User: A proline on an exposed loop marks this site on a Bacillales protein containing the C-terminal domain of transcription elongation factor GreA/GreB. The design facing it is a 78-residue minibinder with two helices.

Target: MNHSVQAGSFREQLIHQLIDLGEEKHAFLDAYFPKQGVERKQTQQLLAEYVQFIENELADVQTGLPPAVFIGCEVTIDYIDYQMKDTFKIVYPMDADPEQNCISFLSPVGKQLLMTRRDDIINVATPAGAMRVRMLHIH

Starting binder: MSKKKKKKKELKEELEILGKLIEEVKKRIRNLMALDEDDDDDDDGEIKREILDILWALLFALRIIYKMVAREYEEASQ

How are substitutions in the binder judged?

Expert: Each step is compared with the reference, the best design so far. All structures, and every verdict on whether binding rises, falls or holds, are computed rather than measured.

User: What comes of lysine in place of Glu23, asparagine in place of Asp43 and lysine in place of Arg71?

Expert: Glu23 lies near the target's like-charged Glu99, Asp43 pairs with its Lys35, and Arg71 touches its Met84 while hydrogen-bonding to its backbone at Tyr82 and Gln83. Predicted binding is essentially unchanged. Lys71 keeps the hydrogen bonds, while the other two make no lasting contact. Relieved repulsion may offset the lost salt bridge, or neither may matter much.

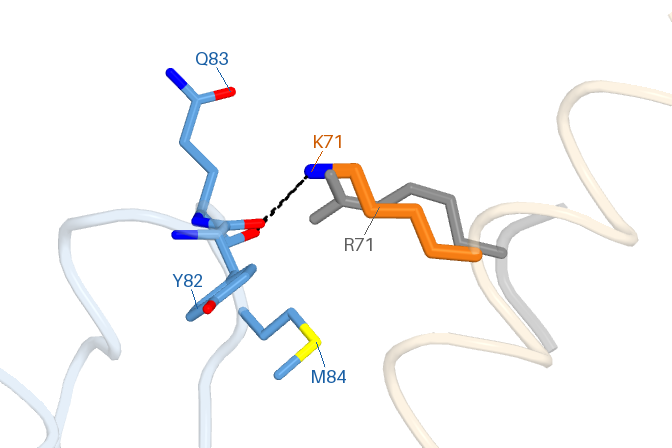
Lysine in place of Arg71, with the old side chain gray, the new one orange and target Tyr82, Gln83 and Met84 blue. Here and below, any dashes link polar atoms that lie close in one sampled model; the text goes by what most predictions agree on, which may be fewer bonds.

User: And histidine in place of Trp56?

Expert: Trp56, on the second helix, rests against target Ala96, Pro98 and Ile103. This substitution is predicted to diminish binding sharply. No reliable placement of the binder emerges, perhaps because histidine is too small and polar to cover this nonpolar patch.

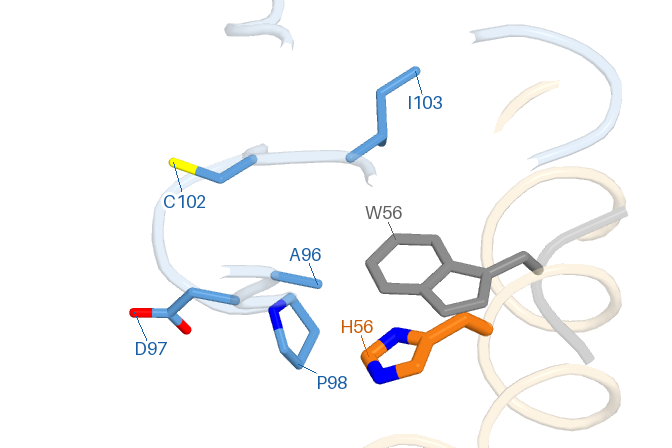
Histidine in place of Trp56, near target Ala96, Pro98 and Ile103.

User: What about tyrosine in place of Lys67?

Expert: Lys67 lies along the target's Met84, hydrogen-bonds to its Lys85 backbone and forms a salt bridge with its Asp86. Tyrosine is predicted to diminish binding. It keeps only the Met84 contact, suggesting that the charged tip matters.

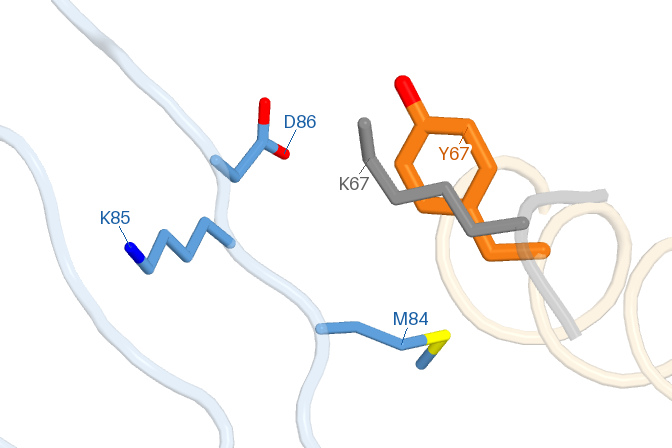
Tyrosine in place of Lys67, beside target Met84, Lys85 and Asp86.

User: Suppose the binder has tyrosine in place of Asp53, methionine in place of Trp56 and serine in place of Met68?

Expert: Asp53 touches the target's Pro108, Trp56 its Pro98 patch, and Met68 its Tyr82 and Met84. Together these substitutions are predicted to diminish binding greatly, and the binder's position becomes uncertain. Losing tryptophan is a plausible cause, given the histidine result, though the others may contribute.

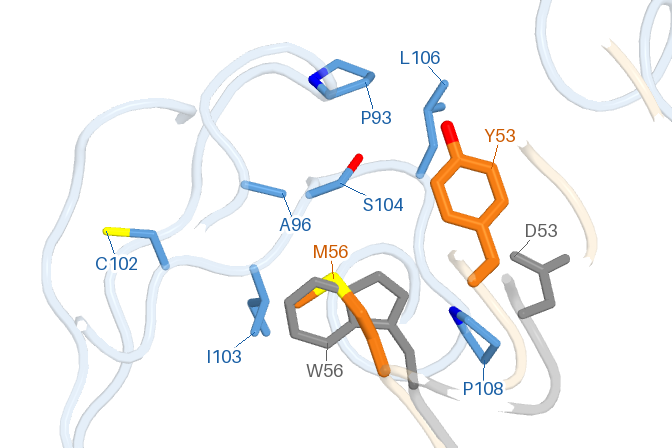
Methionine in place of Trp56 and tyrosine in place of Asp53, near target Ala96, Ile103 and Pro108.

User: How does phenylalanine in place of Ile64 fare?

Expert: Ile64, on the second helix, meets target Tyr79 and Met131. Phenylalanine is predicted to boost binding, and this design becomes the reference. The ring keeps both partners and reaches target Tyr82, while binder Phe60 gains target Ile77 and Met131. A broader side chain probably fills this tyrosine-lined surface better.

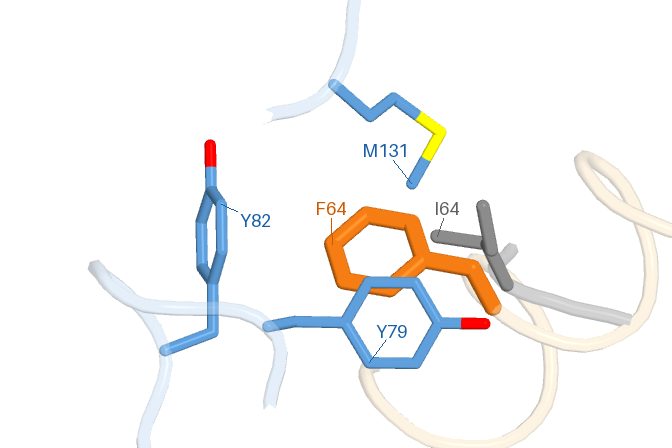
Phenylalanine in place of Ile64, among target Tyr79, Tyr82 and Met131.

User: And serine in place of Ala61?

Expert: Ala61 only grazes target Thr126. Modelled binding holds about level, so alanine stays. Serine brushes target Thr126 and Pro127, apparently finding no use for its hydroxyl.

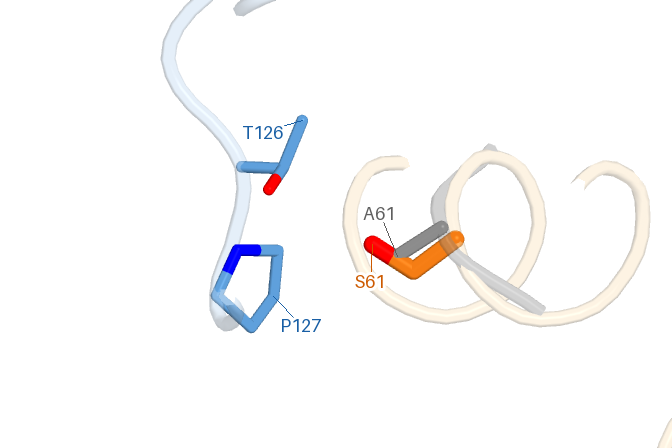
Serine in place of Ala61, beside target Thr126 and Pro127.

User: What follows from glutamate in place of Asp42, tyrosine in place of Trp56 and isoleucine in place of Met68?

Expert: Asp42, in the binder's loop, touches the target's Pro34 and Lys35. Trp56 now covers its Ala96, Asp97, Pro98 and Ile103, and Met68 meets its Tyr82 and Met84. The step is predicted to diminish binding. Glu42 and Ile68 retain those partners, but Tyr56 keeps only Pro98, making the smaller ring the likeliest cause.

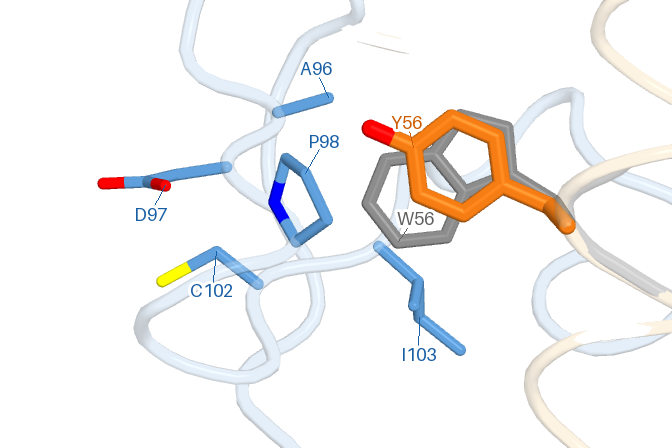
Tyrosine in place of Trp56, near target Ala96, Asp97, Pro98 and Ile103.

User: How about glycine in place of Asp42, isoleucine in place of Gly45 and leucine in place of Ala57?

Expert: Asp42 touches target Pro34 and Lys35, Gly45 has no regular partner, and Ala57 meets target Pro127. This combination is predicted to boost binding, and all three enter the reference. Gly42 largely lets go, Ile45 settles against target Tyr32 and Pro34, and Leu57 rests on target Pro108. Added nonpolar contact probably helps, although no single substitution can take the credit.

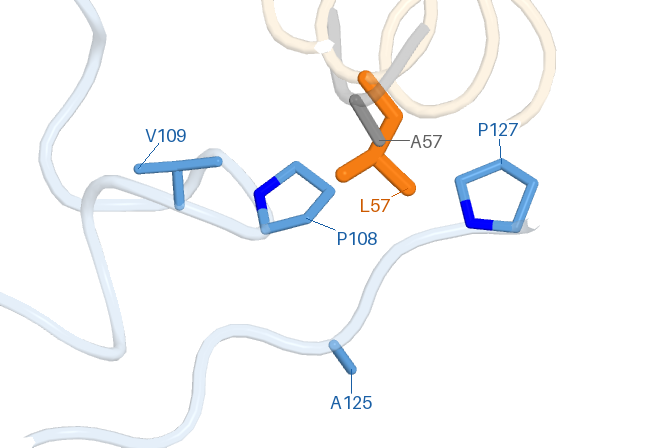
Leucine in place of Ala57, near target Pro108, Val109, Ala125 and Pro127.

User: On this reference, what does serine in place of Ala61 do?

Expert: Ala61 has no stable contact here. Serine again leaves predicted binding about the same and is not kept. It skims target Thr126 and Pro127, seemingly too lightly to matter.

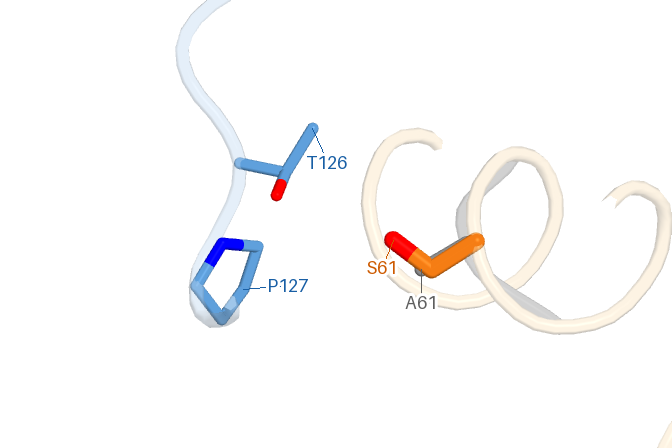
Serine in place of Ala61, with target Thr126 and Pro127.

User: And threonine in place of Glu23?

Expert: Glu23, on the first helix, still neighbours target Glu99. Binding is predicted to stay much as it is, so the reference stands. Threonine removes the like charge and adds no contact, suggesting that any repulsion is mild.

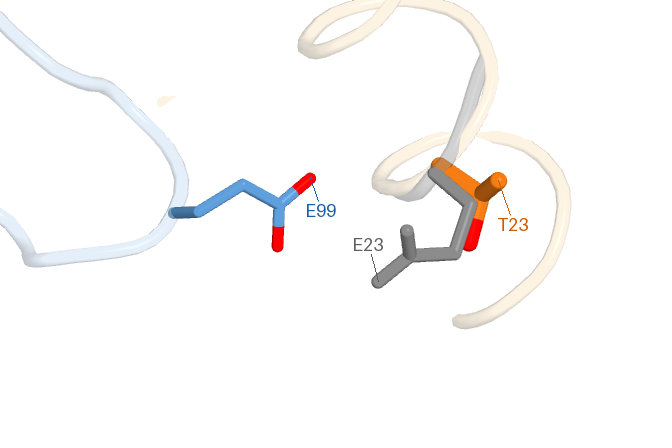
Threonine in place of Glu23, near target Glu99.

User: What about glutamine in place of Glu74?

Expert: Glu74 sits near the end of the second helix, without a target partner. The step is computed to be roughly neutral and is not carried forward. Glutamine also seems to be out of reach.

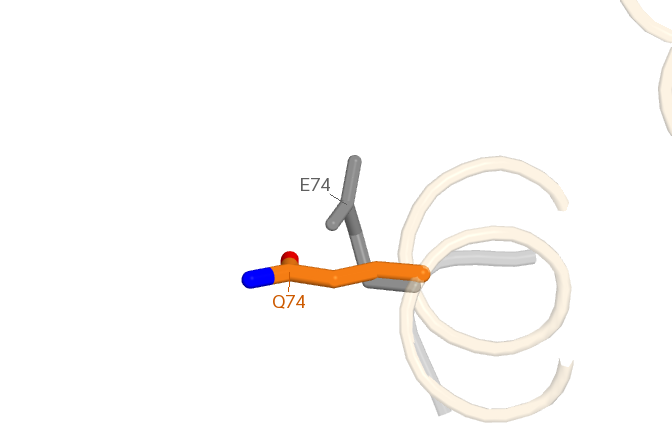
Glutamine in place of Glu74, with no target residue close enough to draw.

User: What happens with methionine in place of Arg71?

Expert: Arg71 hydrogen-bonds to the target backbone at Tyr82 and Gln83 and touches its Met84. Expected binding hardly moves, and arginine stays. Methionine keeps only the Met84 contact, so those hydrogen bonds may be worth little, or new packing by binder Phe60 and Phe64 may compensate.

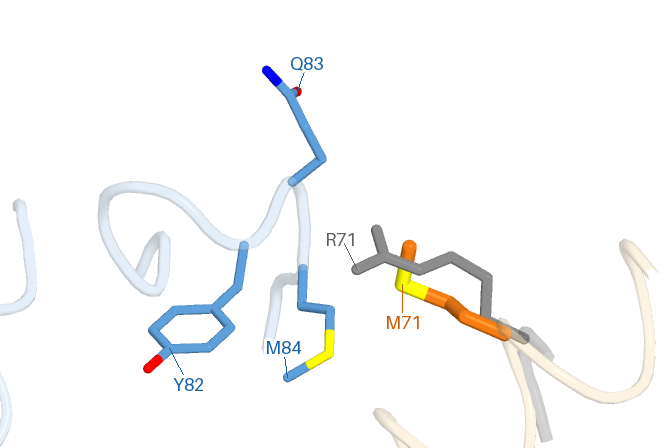
Methionine in place of Arg71, beside target Tyr82, Gln83 and Met84.

User: And glutamate in place of Lys12, glycine in place of Leu57 and valine in place of Lys67?

Expert: Lys12 has no lasting contact, Leu57 rests on target Pro108, and Lys67 engages target Met84 and Asp86. The three are predicted to diminish binding. Glu12 stays unengaged, Gly57 merely brushes target Pro127, and Val67 keeps only Met84. The lost salt bridge echoes the tyrosine result, but glycine may also cost packing and helix stability.

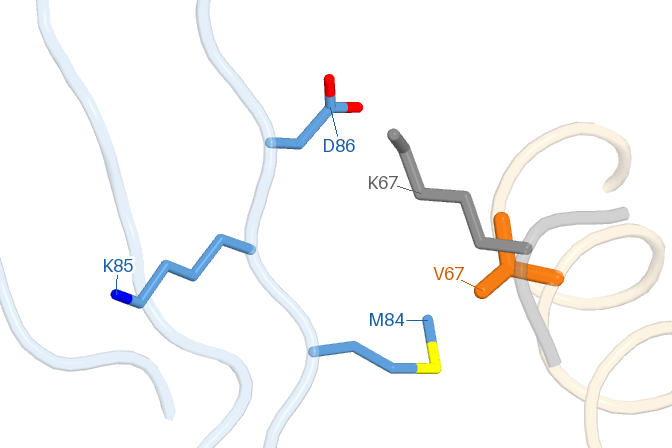
Valine in place of Lys67, near target Met84, Lys85 and Asp86.

User: How does asparagine in place of Glu23 compare?

Expert: The glutamate is again close to target Glu99. The prediction is for little change, leaving the reference intact. Like lysine and threonine, asparagine finds no steady partner, so this position appears tolerant.

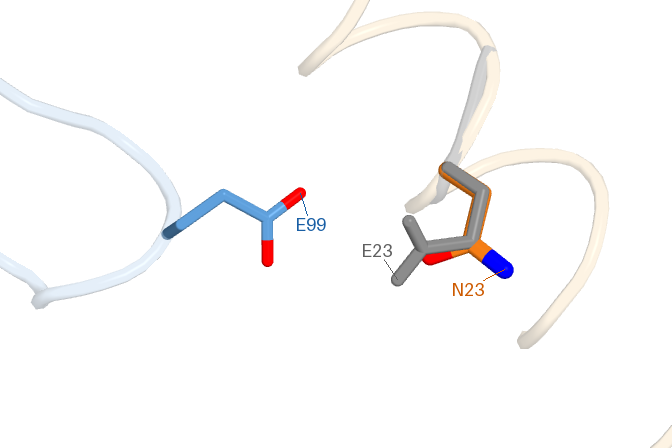
Asparagine in place of Glu23, near target Glu99.

User: What of tyrosine in place of Lys26, valine in place of Met33 and valine in place of Met68?

Expert: Lys26 lies against the target's Pro98 and pairs with its Glu99, Met33 touches its Ala96, and Met68 its Tyr82. This set is predicted to diminish binding. Tyr26 keeps the packing without the salt bridge, Val33 loses Ala96, and Val68 touches target Tyr82 and Met84. The first helix probably holds the Pro98 loop less well, though the effects cannot be separated.

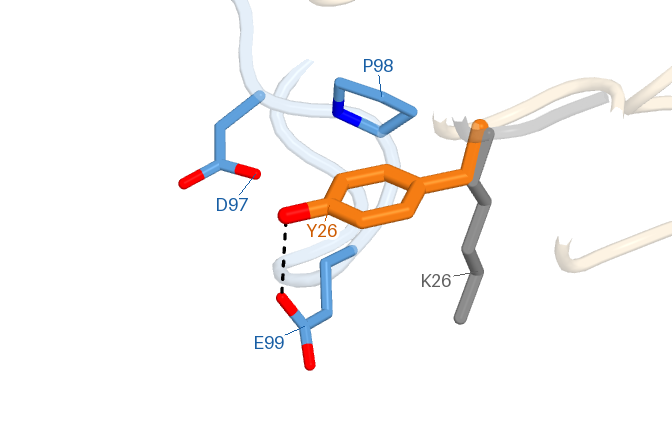
Tyrosine in place of Lys26, beside target Asp97, Pro98 and Glu99.

User: Suppose there is glutamate in place of Lys26, leucine in place of Phe60 and tyrosine in place of Phe64?

Expert: Lys26 pairs with target Glu99. Phe60 nestles among target Ile77, Tyr79, Phe88, Val109, Val124 and Thr126, and Phe64 meets target Tyr79, Tyr82 and Met131. The step is predicted to diminish binding severely. Glu26 faces a like charge, Leu60 keeps only Phe88 and Val109, and Tyr64 retains its partners. Binder Arg63 also loses its salt bridge to target Asp86. Charge reversal, thinner packing and the added hydroxyl could each contribute.

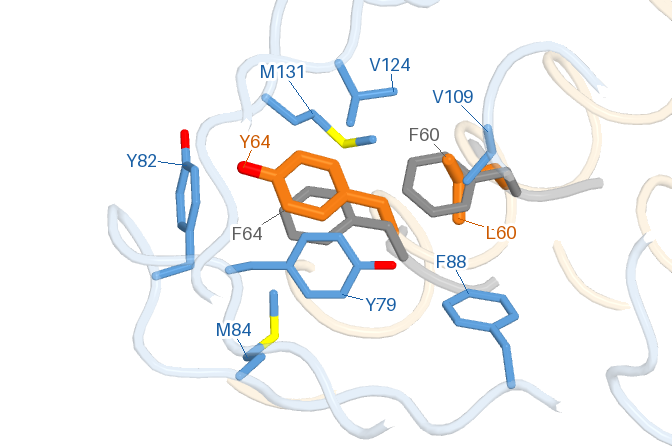
Leucine in place of Phe60 and tyrosine in place of Phe64, among target Tyr79, Tyr82, Phe88, Val109 and Met131.

User: And isoleucine in place of Glu23, valine in place of Leu57 and isoleucine in place of Phe60?

Expert: Glu23 neighbours the target's Glu99, Leu57 touches its Pro108, and Phe60 fills the pocket around its Phe88. Predicted binding is roughly preserved, and the reference stays. Ile23 has no partner and Ile60 keeps only target Phe88 and Val109, but Val57 reaches target Pro108, Ala125, Thr126 and Pro127, which may compensate. Since Ile60 sheds the same contacts as Leu60, those losses alone do not explain the previous step.

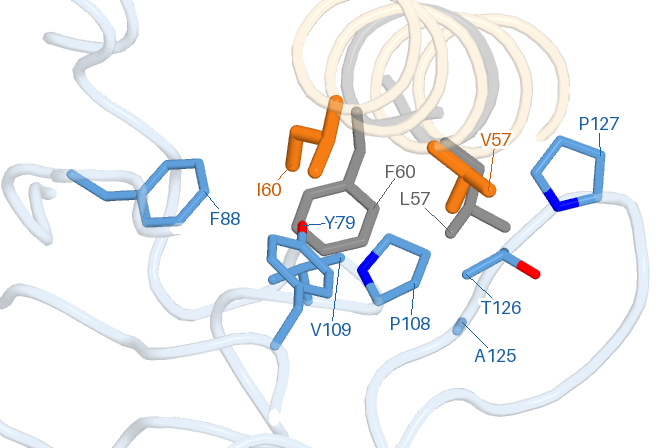
Isoleucine in place of Phe60 and valine in place of Leu57, near target Phe88, Pro108, Val109 and Pro127.

User: Which design comes out best overall?

Expert: It carries phenylalanine in place of Ile64, glycine in place of Asp42, isoleucine in place of Gly45 and leucine in place of Ala57. Together these are predicted to boost binding over the start, with a confidently modelled interface.

Its sequence is: MSKKKKKKKELKEELEILGKLIEEVKKRIRNLMALDEDDDDGDDIEIKREILDILWLLLFALRFIYKMVAREYEEASQ

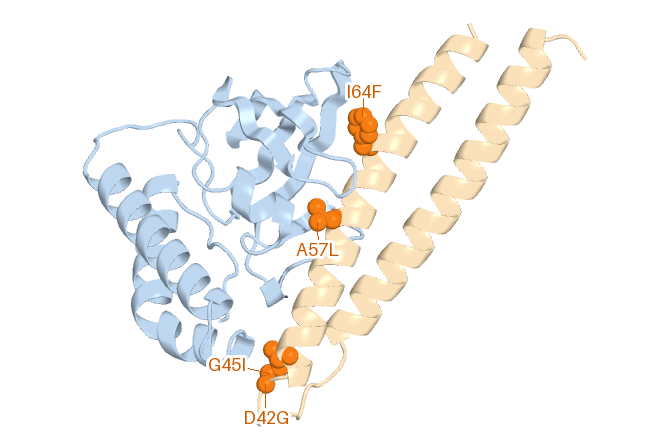
The whole final complex, target pale blue and binder pale orange, with side chains that differ from the start as orange spheres.

User: What does this target want from a binder?

Expert: The predictions favor tryptophan at binder position 56, against the target's Pro98 loop, and phenylalanine at 64, against its Tyr79 and Tyr82. They also favor nonpolar side chains at binder positions 45, 57 and 60, although that evidence comes from combined substitutions, and isoleucine is tolerated at 60 with valine at 57.

Around this core, they favor lysines at binder positions 67 and, less certainly, 26, facing target Asp86 and Glu99 respectively. Binder positions 23, 61, 71 and 74 appear indifferent to the substitutions tried. The predictions argue against shrinking the binder's Trp56, removing either lysine's positive charge and, more tentatively, putting glycine at its position 57.